Target sequence (a MerR family transcriptional regulator from Aphanothecaceae, possibly just one domain): MKEMSTISEVAHQLSLNPQTIYFYERIGLIPSPCRSEGGYRLFSEEDLARLSLIMTLKSLGMTLEEIKSILDLKDNQRLTCREVAQELEEKILKINTKIAQLTTLRRELTNLLEECCTRLESRSKLCQCTLLDELLQQG

Starting binder sequence (an 89-residue minibinder): GSPFEQLIEAAAELVEQLAGPEEAERLRREFRRNGDDLQDHPDDAVERIFDIVVAAYQSASKDGNSEELDELFDQFFDAANEFLESARQ

A model of the two together, with the target as the first chain:
């Protein structure tokens, strides 16, 4: 074959769901591929490189919207090192925010666990646990 | 549920996030009533569902939480592939 791949071959090579590739074409994340004489899609080496870039960006935790921003810049010859750094900084900031949120959640759960352990040592007799009810009053 | 029902629910959850609960319920109604006929033509059924999902995605505000959308998209793609594979038996 003249360096063209079917959707099944691309999906297999990139470990992608064929429906993912179809969706990316439908929303314009990749250009419409060439068609064979039989009408089925044929993907060039350039198409595969674009899909590989998309998958790399996804593996870094980027969303489809973040990936589209990068591809739009690249398509318009405006993806400079400065623009790449800006996109990465924005993603790192979002990740840092999430880490802070998860750290707070972990601390809250740890405090609840310590309170539960204290109540277990006090041997609540016939009373139901009120710890979760106390949280609702704070809400 | 069946692979087709799982596909409908995955698509509806995604459409609800993109376009709201009324559009999600409209999708459910369209494909539950006609599901038996559409399961006889699985590629057509998937194409029609994708038309709705793509339209919802392209008209949606891009200011929302895109990480949740990515998980819903992956679930939708998996459900669509599983439905197509099950229909080829």
């Amino acid at each position: 074959m003249k360096e063209m791949s079917t959707i099944s071959e691309v999906a297999h090579q990139l470990s992608l769901n064929p429906q993912t590739i179809y969706f990316y074409e439908r929303i314009g994340l990749i250009p419409s591929p060439c068609r064979s004489e039989g009408g089925y899609r044929l993907f060039s080496e350039e198409d595969l490189a674009r899909l590989s870039l998309i998958m790399t960006l996804k593996s870094l935790g980027m969303t489809l919207e973040e990936i589209k921003s990068i591809l739009d810049l690249k398509d318009n010859q405006r993806l400079t090192c400065r623009e790449v750094a800006q996109e990465l900084e924005e993603k790192i900031l979002k990740i840092n925010t999430k880490i802070a949120q998860l750290t707070t959640l972990r601390r809250e759960l740890t405090n609840l666990l310590e309170e539960c352990c204290t109540r277990l040592e006090s041997r609540s007799k016939l009373c139901q646990c009120t710890l979760l009810d106390e949280l609702l009053q704070q809400g | 549920g069946s692979p087709f029902e799982q596909l409908i629910e995955a698509a509806a959850e995604l459409v609800e996030q993109l376009a709201g609960p009324e559009e999600a319920e409209r999708l459910r109604r369209e494909f539950r009533r006609n599901g038996d006929d559409l399961q006889d033509h699985p590629d057509d059924a998937v194409e029609r569902i994708f038309d709705i999902v793509v339209a919802a995605y392209q008209s949606a505000s891009k200011d929302g939480n895109s990480e949740e959308l990515d998980e819903l998209f992956d679930q939708f793609f998996d459900a669509a592939n599983e439905f197509l594979e099950s229909a080829r038996q």

The site on the target includes a helical stretch carrying Q19, T20, Y22, F23, R26 and I27, with N17 in the loop before it. A second patch runs from K58 through a loop to L64 and E65. The binder faces the site with its third and fourth helices and the loop between them.

All structures and outcomes here are computed predictions about the interface, not measurements. Each design is compared with the reference, the best design so far, which at first is the starting binder.

## Design 1: F50Y

Would the binder bind better or worse after F50Y in helix 3?

Prediction: Neither, it should be similar. Binder F50 packs against target Y22 and F23. Tyrosine keeps this aromatic packing and adds hydrogen bonds to target Q19 and its backbone, while binder F73 loses touch with target L64. The extra bonds bring no net gain, and F50 stays.

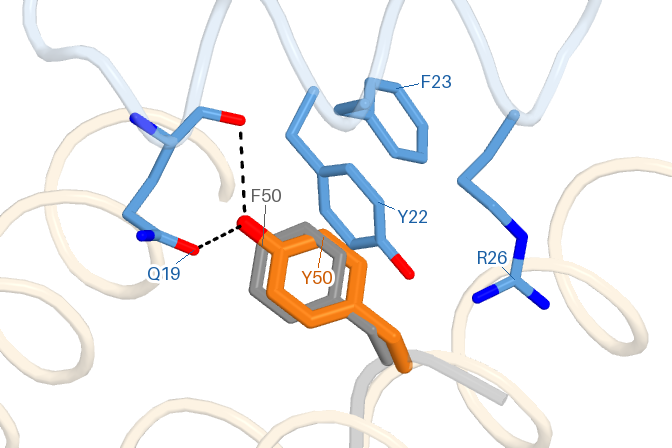
F50Y near target Q19, Y22, F23 and R26, with the old side chain gray, the new one orange and target residues blue. These views use one predicted model apiece and draw its polar contacts as dashes; some don't hold up in repeat predictions, and the text doesn't count them.

## Design 2: E47W and D74M

Does the variant with E47W in helix 3 and D74M in helix 4 show enhanced predicted affinity over the reference?

Prediction: No, greatly diminished. Binder E47 only grazes target Y22 and R26, while D74 forms a salt bridge with target K58. Methionine has no charge to sustain that bridge, and tryptophan adds bulk at the rim. The variant has no reliable pose, and either replacement could be responsible.

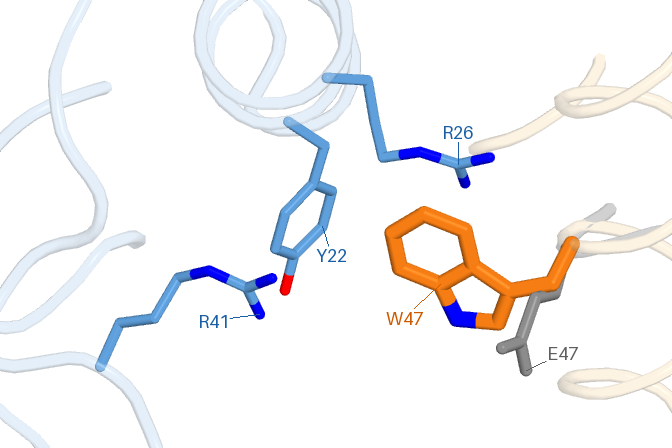
E47W with target Y22, R26 and R41.

## Design 3: E47Q and F77V

Is binding to the target expected to be worse or better with E47Q in helix 3 and F77V in helix 4?

Prediction: Much worse. Binder F77 lies against target Q19, T20 and F23 and makes a backbone hydrogen bond with N17. Valine is much shorter and less suited to a helix, while E47Q removes a peripheral charge. Losing the ring seems the likelier cause, though the two are not separated and no dependable binding arrangement emerges.

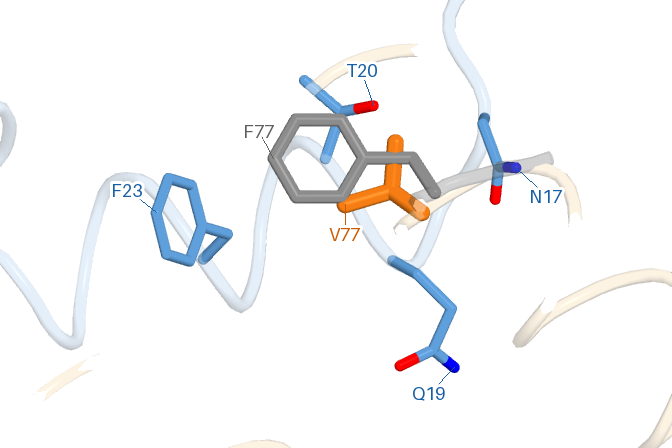
F77V with target N17, Q19, T20 and F23.

## Design 4: F77M

Would the binder bind better or worse after F77M alone?

Prediction: Far worse, apparently. This single replacement leaves the binder without a convincing placement on the target. Methionine is hydrophobic and fairly large, but its flexible chain probably cannot stand in for a flat, rigid ring against target Q19, T20 and F23.

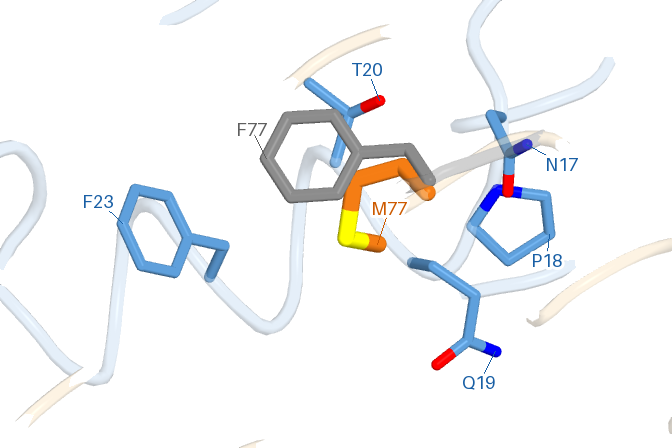
F77M laid onto the earlier design's pose, with target N17, P18, Q19, T20 and F23.

## Design 5: K62H

Does the K62H variant, altered in the loop between helices 3 and 4, show enhanced predicted affinity?

Prediction: No, comparable. Binder K62 rests against target E65, whereas histidine makes no lasting contact. Elsewhere, binder Y57 picks up packing on target L64. Either these changes offset each other or the lysine contact matters little. The reference keeps K62.

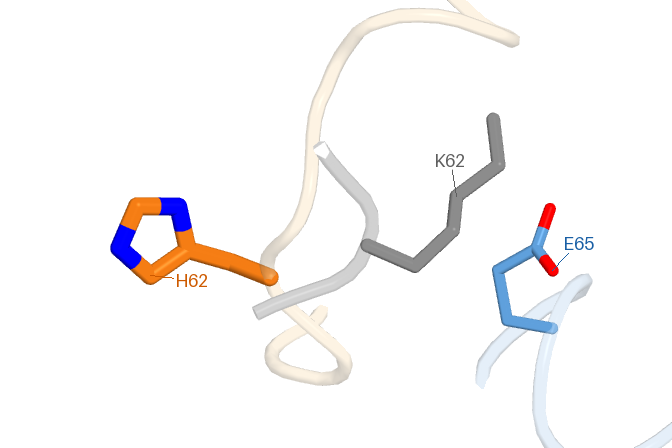
K62H with target E65.

## Design 6: F50I and F77Y

Is modelled binding worse or better with F50I and F77Y?

Prediction: Much worse. Both binder phenylalanines touch target F23 in the reference. Isoleucine removes the ring at 50, and tyrosine adds a hydroxyl at 77 that needs room and a polar partner. Either could disturb the packing, and without a trustworthy pose the cause stays open.

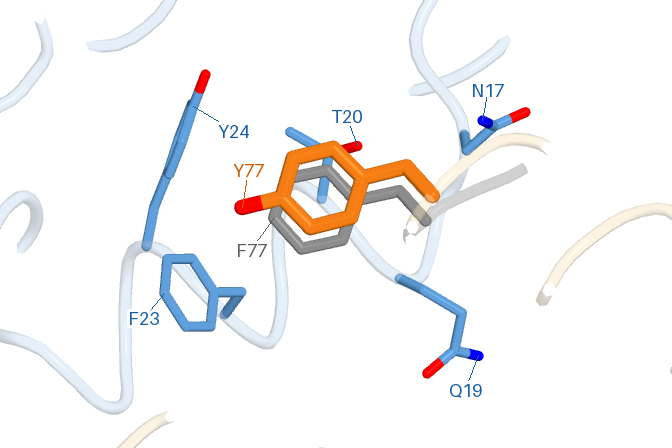
F77Y with target N17, Q19, T20, F23 and Y24.

## Design 7: Y57N

Would the binder bind better or worse after Y57N in helix 3?

Prediction: Far worse, it seems. Binder Y57 does two jobs, packing against target F23 and I27 and hydrogen bonding to E65. Asparagine can form hydrogen bonds, but probably lacks both the reach and the nonpolar surface needed here. The variant finds no well-defined position on the target.

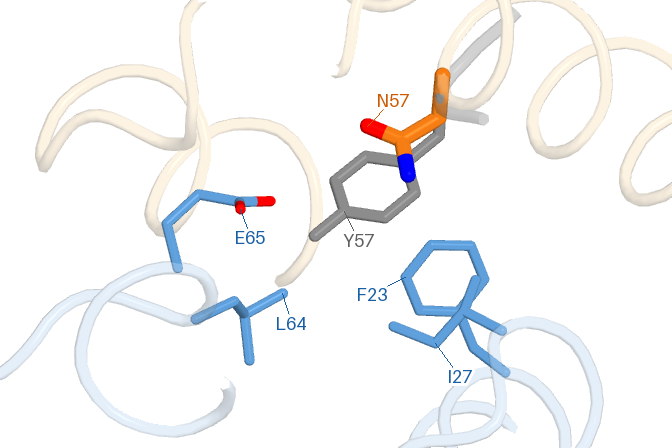
Y57N laid onto the earlier design's pose, with target F23, I27, L64 and E65.

## Design 8: E67N

Does the E67N variant, altered in helix 4, show enhanced predicted affinity over the reference?

Prediction: Yes, enhanced. Binder E67 forms a salt bridge with target K91, away from the main site, while the shorter, neutral asparagine has no consistent target contact. The contacts do not explain the gain, but that bridge is evidently dispensable. This design becomes the reference, and E67N is carried forward.

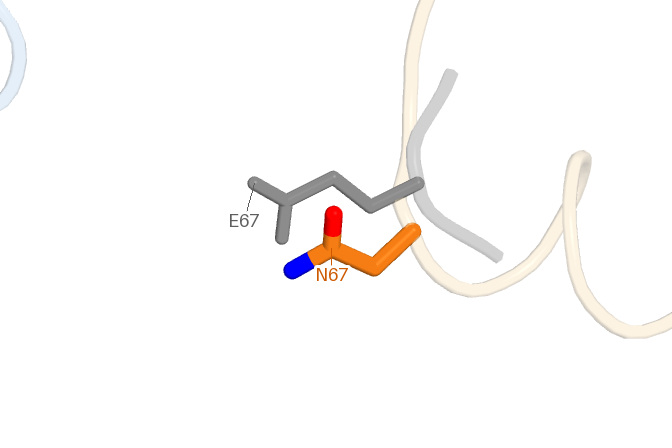
E67N with the old binder laid onto the new pose and no target residue close enough to be drawn.

## Design 9: E47W

Is binding expected to be worse or better with E47W alone on the new reference?

Prediction: Worse. Where binder E47 brushes target Y22 and R26, tryptophan packs against R26, and binder K62 gains a salt bridge with target E65. These added contacts do not account for the decline. A bulky nonpolar ring may simply suit this edge less well than a polar side chain. E47 stays.

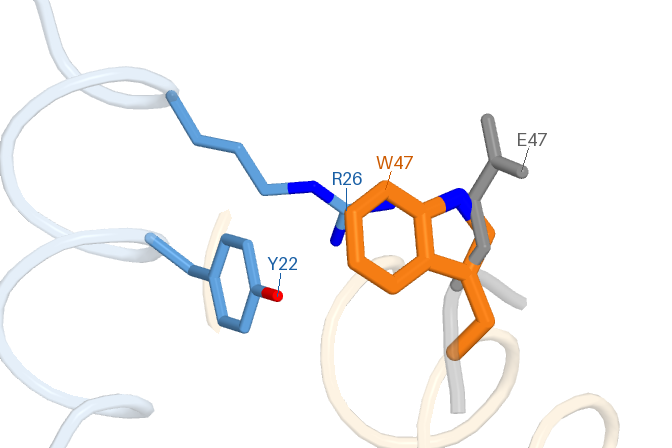
E47W with target Y22 and R26.

## Design 10: F50L and V54M

Would the binder bind better or worse after F50L and V54M, a turn apart in helix 3?

Prediction: Far worse, apparently. In the reference, binder F50 covers target Y22 and F23, and V54 sits against F23, R26 and I27. Both replacements are hydrophobic, yet no reliable pose results. Shape presumably matters: leucine lacks the flat ring, and methionine may crowd the space valine fills. Their separate effects are unknown.

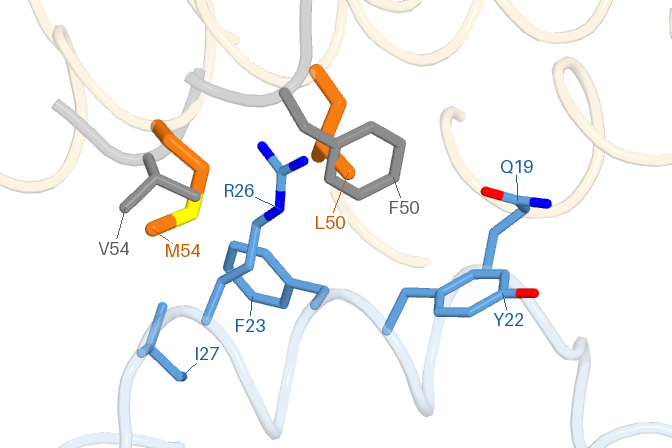
V54M and F50L with target Q19, Y22, F23, R26 and I27.

## Design 11: E47D and D78N

Does the variant with E47D in helix 3 and D78N in helix 4 show enhanced predicted affinity?

Prediction: No, comparable. Binder D47 turns a glancing contact into a hydrogen bond with target Y22. N78 keeps the hydrogen bond that D78 makes with target N17, so that bond appears not to need a charge. Neither replacement is carried forward.

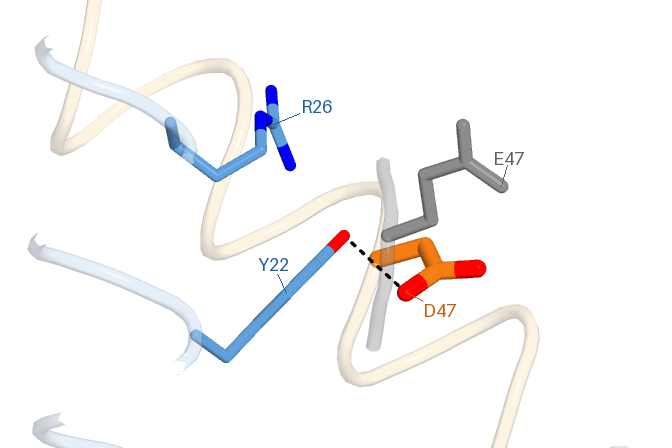
E47D with target Y22 and R26.

## Design 12: D51P and F77L

Is modelled binding worse or better with D51P in helix 3 and F77L in helix 4?

Prediction: Worse. Proline gives up the salt bridge between binder D51 and target R26, and it tends to distort helices. The binder adopts a different pose, with L77 against target Y22, F23 and R26 instead of N17, Q19, T20 and F23. Since the whole arrangement changes, this says little about leucine in the original spot.

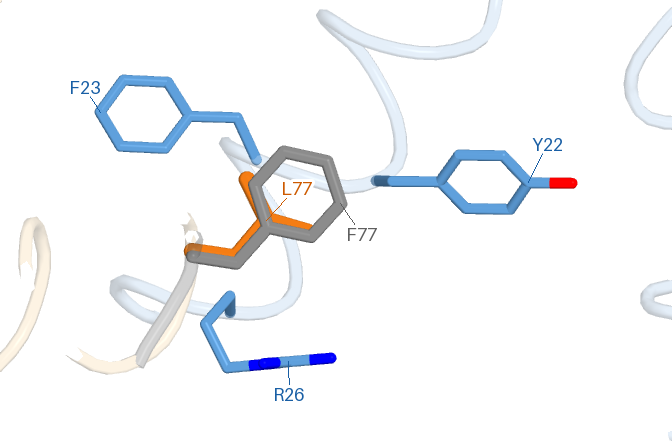
F77L with target Y22, F23 and R26, the old binder laid onto the new pose.

## Design 13: E47N

Would the binder bind better or worse after E47N?

Prediction: Neither, it should be similar. Like aspartate, asparagine at binder position 47 hydrogen bonds to target Y22, which glutamate only skims. A bond at the rim may gain little because water can satisfy the same groups. The reference is unchanged.

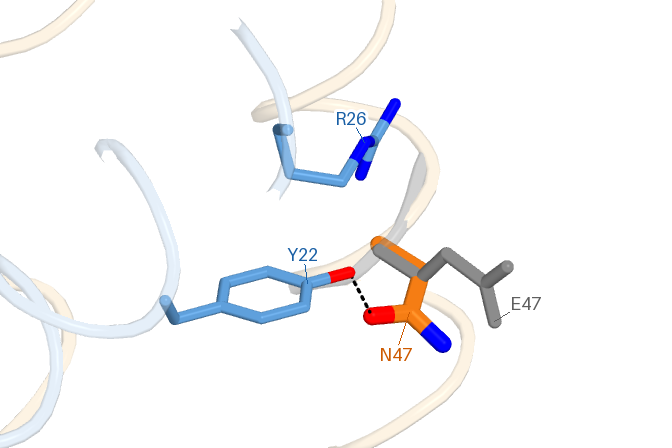
E47N with target Y22 and R26.

## Design 14: V46L and F50A

Does the variant with V46L and F50A, both in helix 3, show enhanced predicted affinity?

Prediction: No, diminished. Binder position 46 makes only slight contact with target Q19, whether valine or leucine. Alanine at 50 loses the packing on target Y22 and F23 and merely grazes R26. That lost cover is the likelier cause, although V46L is not tested separately.

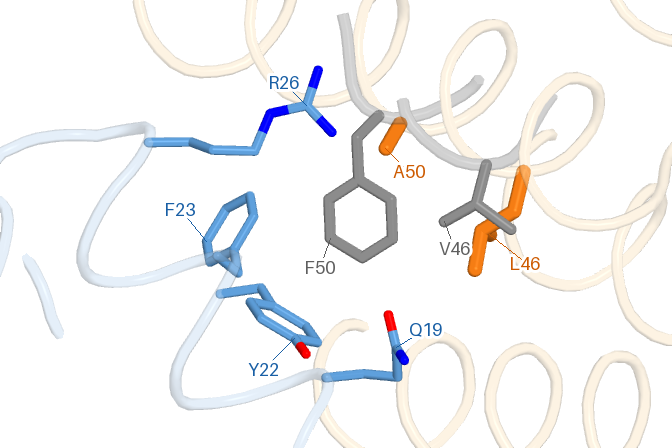
F50A and V46L with target Q19, Y22, F23 and R26.

## Design 15: F50V and F77D

Is binding expected to be worse or better with F50V and F77D?

Prediction: Much worse. Binder V50 still touches target Y22 and F23. D77 trades the ring's packing for hydrogen bonds to target N17, Q19 and T20. Binder D51 and Q58 also gain hydrogen bonds, to target Y22 and the R26 backbone respectively, while binder D78 loses its bond to N17. The new polar contacts apparently cannot make up for both rings, perhaps partly because burying a charge is costly.

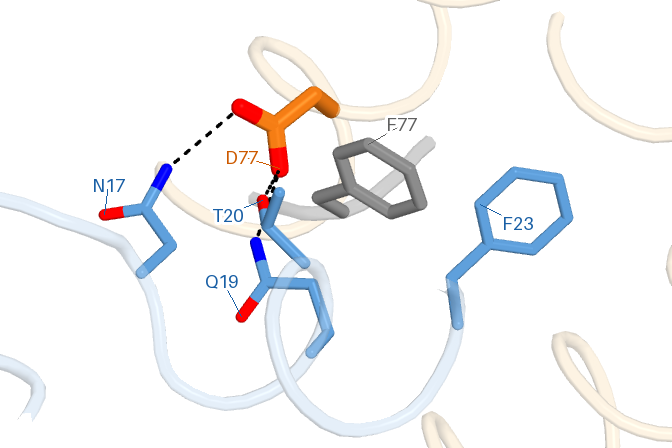
F77D with target N17, Q19, T20 and F23.

## Design 16: F73P and F77Y

Would the binder bind better or worse after F73P and F77Y, both in helix 4?

Prediction: Far worse, it appears. Binder F73 and F77 both lean on target F23 in the reference, but the variant cannot be placed with confidence. Proline removes a ring and may kink the helix that carries position 77. Tyrosine again comes with another replacement, so its own effect remains uncertain.

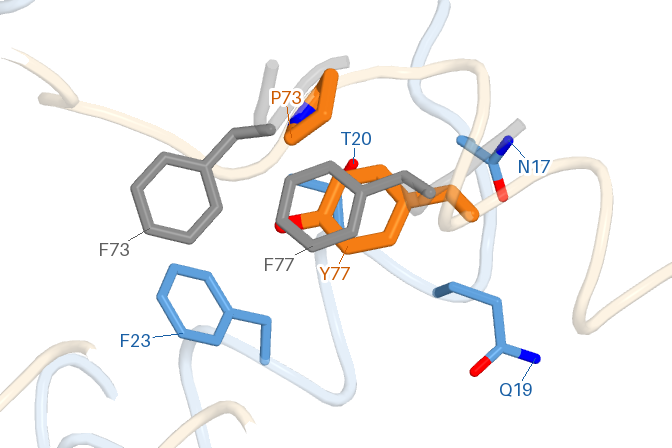
F77Y and F73P with target N17, Q19, T20 and F23.

## Design 17: A24G and N65K

Does the variant with A24G in helix 2 and N65K in the loop before helix 4 show enhanced predicted affinity?

Prediction: Yes, enhanced. Binder N65 hardly reaches target T63, whereas the longer, positive K65 packs against target E65 and forms a salt bridge with it. Nearby, binder N67 now hydrogen bonds to target K58 and the G61 backbone, and packs on T63. Binder position 24 makes no stable target contact as either residue. The lysine is thus the more plausible source of the gain, though it is not isolated. Both replacements are carried forward.

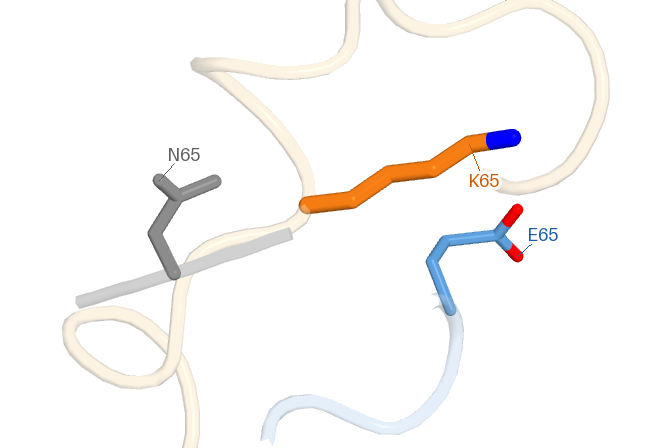
N65K with target E65, the old binder laid onto the new pose.

## The best design and what the target wants

Design 17 is the best overall, combining A24G, N65K and E67N. It is predicted to bind far better than the starting binder, and its interface is modelled with confidence.

Final binder sequence: GSPFEQLIEAAAELVEQLAGPEEGERLRREFRRNGDDLQDHPDDAVERIFDIVVAAYQSASKDGKSNELDELFDQFFDAANEFLESARQ

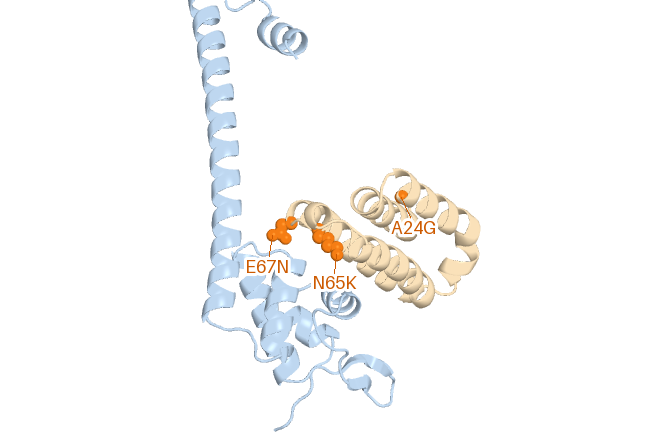
The whole final complex, with the target pale blue, the binder pale orange and side chains that differ from the start as orange spheres.

The predictions favor a close-fitting hydrophobic cluster around target F23, made of binder F50, V54, Y57, F73 and F77. Single replacements give the clearest support for phenylalanine at 77 and for tyrosine at 57, which also reaches target E65. Position 50 accepts either phenylalanine or tyrosine. Compact V54 and aromatic F73 look worth keeping, though each is changed only in combination.

Around this cluster, the favored design has complementary polar groups. Binder D51 pairs with target R26, K65 with target E65, and D70 with target K58, the original partner of binder D74. Neutral N67 hydrogen bonds to target K58 and the backbone of G61 and M62. Aspartate or asparagine at binder position 78 can bond to target N17, and position 47 tolerates glutamate, aspartate or asparagine.

The predictions argue against replacing the central rings with smaller, flexible or charged side chains, against tryptophan at 47 and, less directly, against proline in the contacting helices. They favor preserving the aromatic fit and refining the polar contacts at the start of helix 4 and in the loop before it, since extra hydrogen bonds alone do not reliably improve a design.